Biochemist: The target is acyl carrier protein from Streptomyces.

Target sequence: MTQASPQALPEQLVALLTQHLEVHADPADLTPTTTFESLGVDSLALMELVVAAEEEFGIVLPEDTLDLSPASTLADAARAFAGARHAR

Starting binder: SEAAVRRLAQDLIEKIRRMGRDPGIPAAEILRTIVRKVRLFVRIARKLGVPDEVIRELIRRIIEEIRRIDDRELAREAVRRVREVTERELARP

The two are predicted to dock like this:
């Protein structure tokens, strides 16, 4: 049985960070314990992430995604993606 | 949820204020950023069930801040675009 590595964040989350939020970071720095503020992501950028997830991937993130803050980690966001539904 | 949306509006106002005072940011970039952020703001507020009247109130506050930008042509165009994008988003099913 192979466990996913700690660095195996959802590909859609990584794409949103690098393409839409223009986070400048090596893939090795994008880990579950990395905080959004350490990447320069503020509350407005987190708002962009929610909308971009739906627009780019058809993913409707759970309502509690708006509890995320710059102090939240990428693991917190990954849990939101695990709970996501596809937009109709 | 209304409280969260009011906080996001205040954050956007503060970002507009900072961009408008930064001589290193081209006017076209400021305009594009304002319009994109306002569109996102309205969409999020609707998803959270905030009434259209409250959204329009918050947009009026954002417009007030845009009007404080020294570049008069930029401010005028940004107000026009913000009004247009707001009504387009509110008209979506």
């Amino acid at each position: 049985m192979t466990q996913a590595s700690p660095q195996a964040l959802p590909e859609q989350l990584v794409a949103l960070l690098t393409q839409h939020l223009e986070v400048h970071a090596d893939p090795a720095d994008l880990t579950p314990t990395t905080t959004f503020e350490s990447l320069g992501v503020d509350s407005l950028a987190l708002m962009e992430l929610v909308v971009a997830a739906e627009e780019e991937f058809g993913i409707v993130l759970p309502e509690d995604t708006l509890d995320l803050s710059p102090a939240s980690t990428l693991a917190d966001a990954a849990r939101a993606f695990a709970g996501a539904r596809h937009a109709r | 949820s209304e409280a969260a949306v009011r906080r996001l509006a205040q954050d956007l106002i503060e970002k507009i204020r900072r961009m408008g005072r930064d001589p290193g940011i081209p006017a076209a970039e400021i305009l594009r950023t304002i319009v994109r952020k306002v569109r996102l703001f309205v969409r999020i507020a609707r998803k959270l069930g905030v009434p259209d009247e409250v959204i329009r109130e918050l947009i009026r506050r954002i417009i007030e801040e845009i009007r404080r930008i020294d570049d008069r042509e930029l401010a005028r165009e940004a107000v026009r675009r913000v009004r247009e994008v707001t009504e387009r988003e509110l008209a979506r099913p």

The structures and binding changes discussed here are all computed predictions, not measurements.

Good or bad for binding: Leu31Val, in the binder's second helix?

Structural biologist: The starting binder has no reliable placement on the target, so Leu31 has no assignable partners. The replacement is predicted to be neither good nor bad. The placement remains uncertain with valine, and the start stays our incumbent, the design to beat.

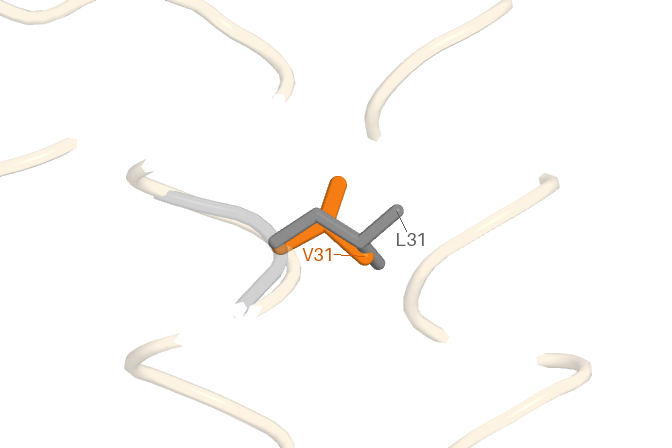
Leu31Val, with the old binder laid onto the new pose, the old side chain gray and the new one orange; target residues, blue in close-ups, are too distant to appear here. Each close-up shows one of several predicted models, with close polar atoms joined by dashes; the text goes by what most predictions agree on, which may be fewer bonds.

Biochemist: Arg43Ala, in the same helix: good idea or bad idea?

Structural biologist: Arg43's contacts are equally unknown. Neither, really: predicted binding holds steady. Trimming away the long, charged side chain leaves the pose unresolved, and we keep the start.

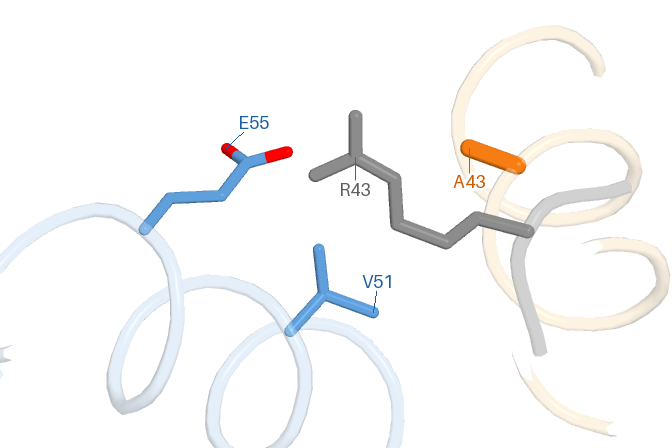
Arg43Ala, with target Val51 and Glu55.

Biochemist: How does Asp11Gln, in the first helix, stack up against the incumbent?

Structural biologist: Asp11 cannot be placed against the target either. The variant falls behind in predicted binding. It removes a negative charge, but without a trustworthy pose for either design, contacts cannot explain the drop.

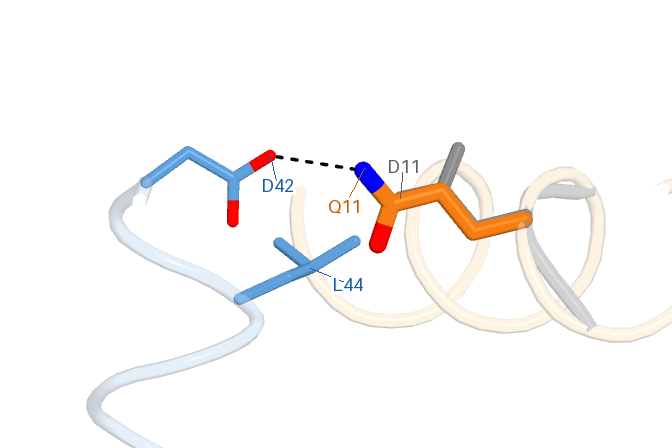
Asp11Gln, with target Asp42 and Leu44 and the old binder laid onto the new pose.

Biochemist: Is Leu48Met, in the second helix, good or bad for binding?

Structural biologist: Leu48 has no dependable contacts to go on, and the prediction is neither good nor bad. A more flexible hydrophobic side chain does not settle the pose, so the start remains the incumbent.

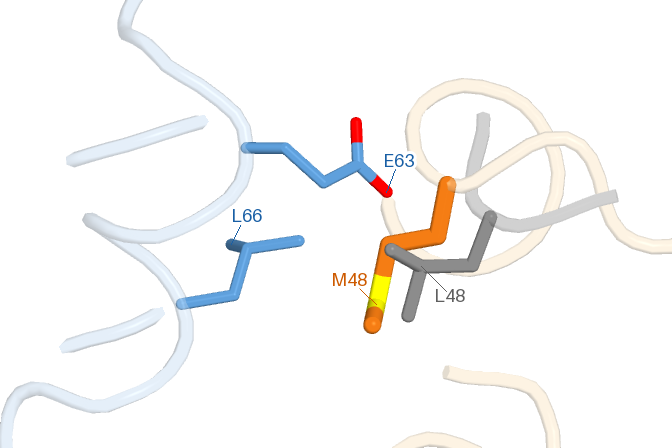
Leu48Met, with target Glu63 and Leu66.

Biochemist: Leu40Ser changes another second-helix leucine whose partners are unknown. Good idea or bad idea?

Structural biologist: Good idea: predicted affinity rises sharply, and this becomes the incumbent. The binder now takes a well-defined pose, with Ser40 against target Met47. Probably the helix has to approach the target closely here, and serine fits where leucine is too bulky.

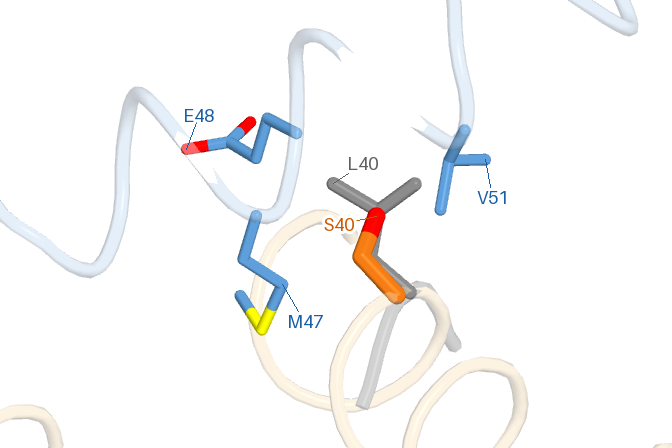
Leu40Ser, with target Met47, Glu48 and Val51.

Biochemist: In that pose, the second helix forms salt bridges from Lys37 to target Glu48 and from Arg39 to target Glu55. How does Lys37Gly + Arg39Lys stack up?

Structural biologist: Behind the incumbent on predicted binding. Lys39 keeps its bridge, but Gly37 only grazes target Glu48. Binder Asp11 gains a hydrogen bond to target Ser43, and Ser40 meets target Glu48. Losing a bridge and putting flexible glycine into a helix could outweigh those gains, though the two replacements cannot be judged separately.

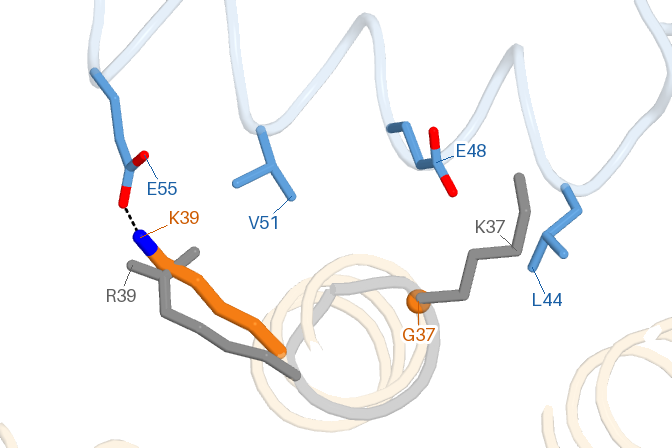
Lys37Gly + Arg39Lys, with target Leu44, Glu48, Val51 and Glu55.

Biochemist: Leu12, in the binder's first helix, rests against target Leu44. Good or bad for binding: Leu12Phe?

Structural biologist: Bad, by a wide predicted margin. Phenylalanine still reaches target Leu44, but binder Asp11 loses its contact with that residue. The rigid ring may be too large to let its neighbours fit closely.

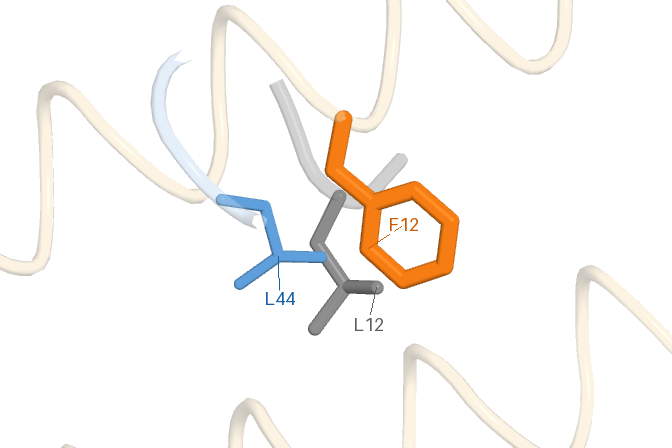
Leu12Phe, with target Leu44.

Biochemist: And Leu12Trp, at that same contact with target Leu44: good idea or bad idea?

Structural biologist: Bad idea; modelled binding drops steeply, and the binder no longer has a reliable pose. Both aromatic replacements suggest a space that suits leucine and cannot take a bulky ring. Leu12 stays.

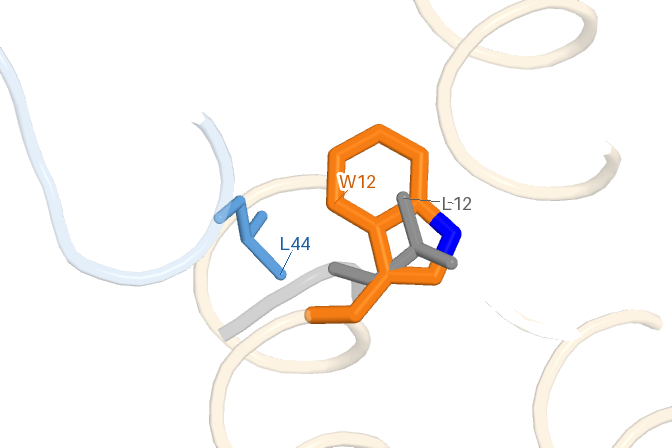
Leu12Trp, with target Leu44.

Biochemist: Arg36, in the binder's second helix, forms a salt bridge with target Glu48. How does Arg36Pro compare with the incumbent?

Structural biologist: Roughly level in predicted binding, so it is not adopted. Proline hardly reaches target Glu48, and binder Phe41 and Ile44 lose contact with target Met47. New hydrogen bonds, from Asp11 to target Ser43 and Ser40 to target Glu48, may compensate. Such tolerance is unusual, since proline tends to disrupt helices.

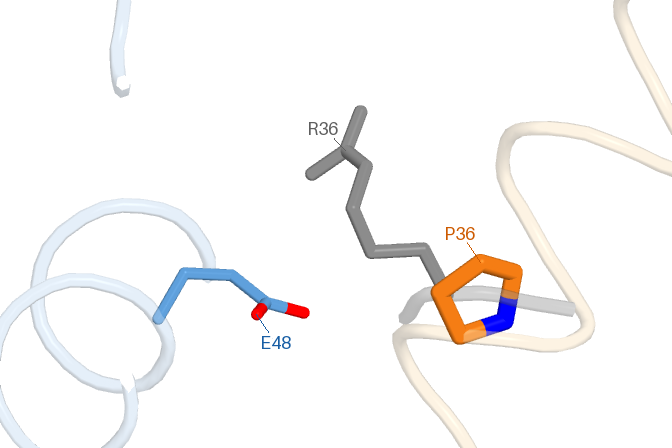
Arg36Pro, with target Glu48.

Biochemist: Good or bad for binding: Arg36Ile, replacing the same partner of target Glu48?

Structural biologist: Very bad in the prediction, with no dependable pose remaining. The missing salt bridge cannot be the whole reason, because proline gives it up too. Isoleucine's branched shape may fit poorly, but the contacts do not explain the difference.

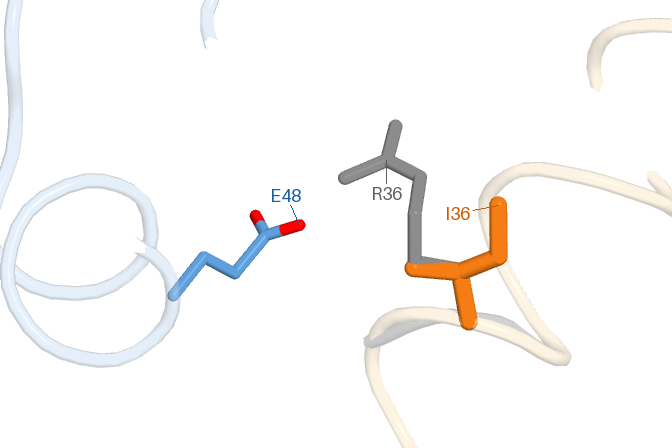
Arg36Ile, with target Glu48 and the variant laid onto the earlier design's pose.

Biochemist: Binder Arg39 pairs with target Glu55, while Ile44, further along the second helix, lies against target Met47, Val50, Val51 and Leu66. Is Arg39Val + Ile44Val a good idea or a bad one?

Structural biologist: A bad one; predicted binding drops. Val39 has no stable partner, and the pose shifts, putting Val44 against target Leu44, Met47 and Glu48. Binder Asp11, Leu12 and Lys15 all leave target Leu44, while Leu8 meets it. Asp11 also gains a hydrogen bond to target Ser43, and Lys37 a salt bridge to target Asp42. The shorter side chains may fail to hold the earlier alignment, but neither can be blamed alone.

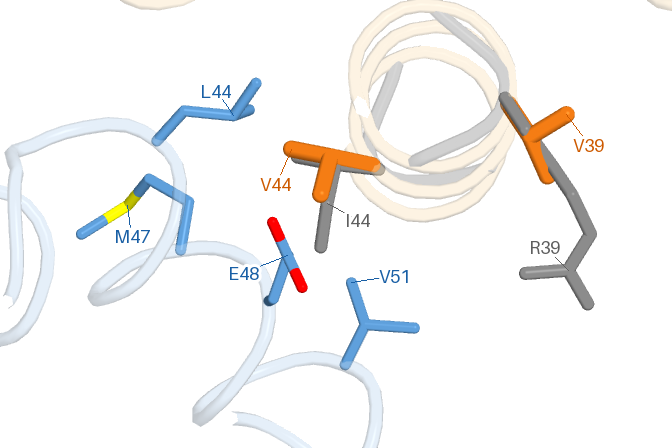
Arg39Val + Ile44Val, with target Leu44, Met47, Glu48 and Val51 and the old binder laid onto the new pose.

Biochemist: Lys15, in the binder's first helix, leans on target Leu44. Where does Lys15Asp stand against the incumbent?

Structural biologist: Behind it on computed binding. Asp15 sits near target Asp42, and repulsion between the two acids plausibly drives the accompanying shift in pose. Binder Asp11 and Leu12 lose target Leu44, and Lys37 switches its bridge from target Glu48 to Asp42. Added hydrogen bonds from Asp11 to target Ser43 and Ser40 to target Glu48 apparently do not make up for it.

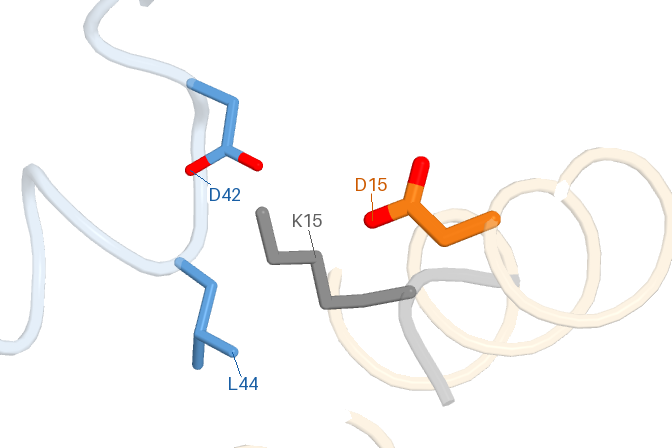
Lys15Asp, with target Asp42 and Leu44.

Biochemist: In the binder's second helix, Arg39 bridges to target Glu55 and Lys47 just brushes target Glu63. Good or bad for binding: Arg39Tyr + Lys47Arg?

Structural biologist: Good, according to the prediction, and both join Leu40Ser in the incumbent. Tyr39 lies against target Glu55 and hydrogen-bonds to it, while Arg47 donates a hydrogen bond to the backbone of target Leu61. Tyrosine's broad surface, arginine's longer reach or both could be responsible.

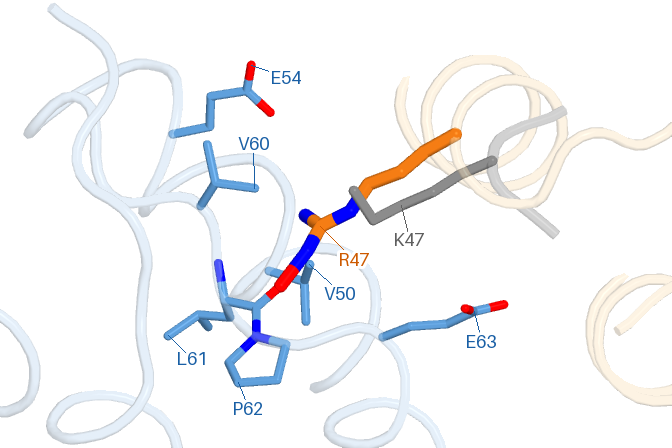
Lys47Arg, with target Val50, Glu54, Val60, Leu61, Pro62 and Glu63.

Biochemist: Asp11, in the binder's first helix, touches target Leu44. Asp11Tyr: good idea or bad idea?

Structural biologist: Bad idea; expected affinity falls, even though tyrosine contacts both Ser43 and Leu44 of the target. Those contacts do not explain the loss. Glutamine also fares worse here, so aspartate's small size or negative charge may matter.

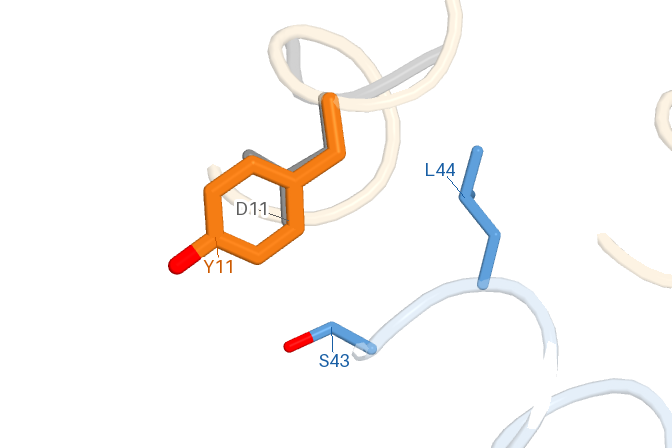
Asp11Tyr, with target Ser43 and Leu44.

Biochemist: Binder Ile44 sits on the hydrophobic patch of target Met47, Val50, Val51 and Leu66. How does Ile44Leu stack up?

Structural biologist: Ahead on predicted binding, making it the new incumbent. The leucine keeps target Met47 and Leu66 but gives up both valines, and binder Leu48 loses target Leu66. The contacts alone therefore do not account for the gain. Leucine favors helices more than isoleucine does, and its different branching may fit with less strain.

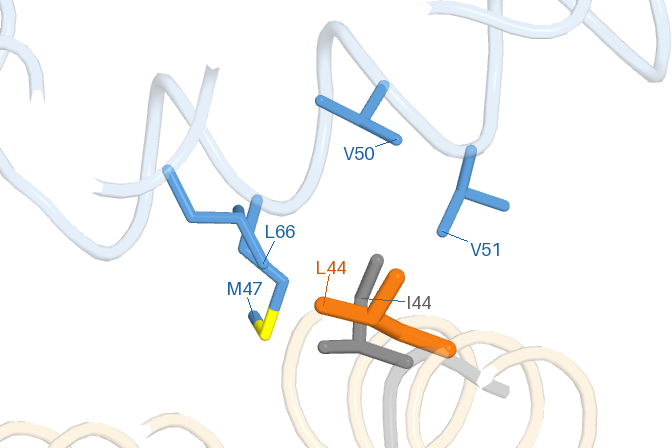
Ile44Leu, with target Met47, Val50, Val51 and Leu66.

Biochemist: Val54, in the binder's third helix, makes no lasting contact with the target. Good or bad for binding: Val54Glu?

Structural biologist: Neither good nor bad, as modelled. Glutamate finds no steady partner either, probably because this position lies away from the interface. The incumbent keeps valine.

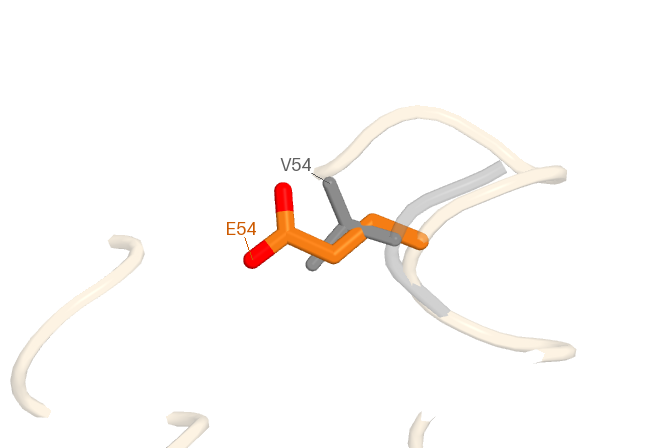
Val54Glu, with no target residue near enough to draw.

Biochemist: Ser1, in the loop at the binder's amino terminus, has a backbone hydrogen bond with target Glu63. Arg43, in the second helix, lies across target Val51 and Glu55 and forms a salt bridge with the latter. Ser1Asp + Arg43Gly: good idea or bad idea?

Structural biologist: Bad idea; predicted binding drops a long way. Neither new residue holds a target contact. Glycine removes the packing and charge pairing and may loosen the helix, while aspartate may be repelled by target Glu63. Their shares cannot be separated, and the neutral Arg43Ala result helps little because it comes from a binder with no settled pose.

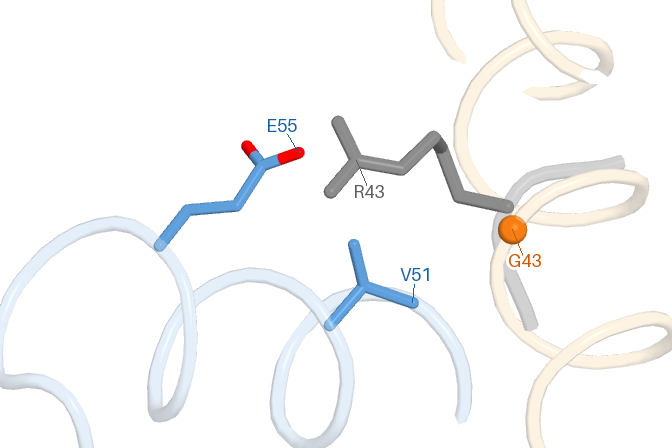
Arg43Gly, with target Val51 and Glu55.

Biochemist: Which design comes out best overall?

Structural biologist: The one carrying Arg39Tyr + Leu40Ser + Ile44Leu + Lys47Arg. It is predicted to bind far better than the start, with a confidently modelled interface.

Its sequence: SEAAVRRLAQDLIEKIRRMGRDPGIPAAEILRTIVRKVYSFVRLARRLGVPDEVIRELIRRIIEEIRRIDDRELAREAVRRVREVTERELARP

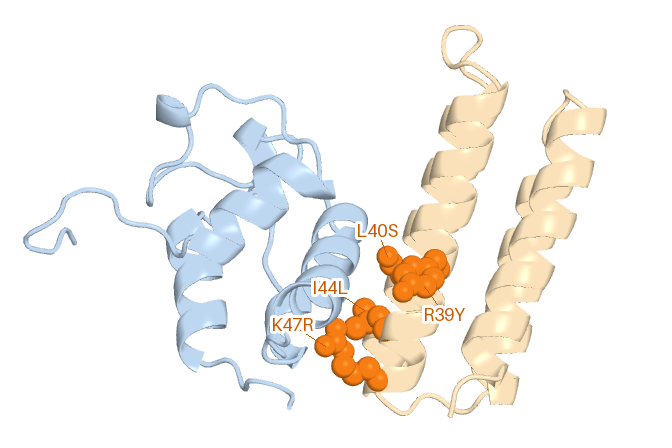
The whole final complex, with the target pale blue, the binder pale orange and the side chains that differ from the start as orange spheres.

Biochemist: So what does this target want from a binder?

Structural biologist: The predictions favor two helices fitted closely over its hydrophobic patch. Binder position 40 is best small, with serine tucked against target Met47, Glu48 and Val51. Leucine is preferred to isoleucine at binder position 44, against target Met47 and Leu66, and binder Leu8 and Phe41 also cover that methionine. Target Leu44 is surrounded by binder Asp11, Leu12, Lys15 and Lys37, with Asp11 also hydrogen-bonding to target Ser43.

Around that patch, they favor positive charges and hydrogen-bond donors facing the target's acids. In the best design, binder Arg36 and Lys37 pair with target Glu48, Tyr39 and Arg43 engage target Glu55, and Arg47 now bridges to target Glu54. The Arg36 bridge appears dispensable, although isoleucine there is strongly disfavored.

They also argue against leucine at binder position 40, large aromatics at 12, glutamine or tyrosine at 11, and aspartate at 15 near target Asp42. Glycine at binder positions 37 or 43 and valine at 39 or 44 deserve caution, though that evidence comes only from paired replacements.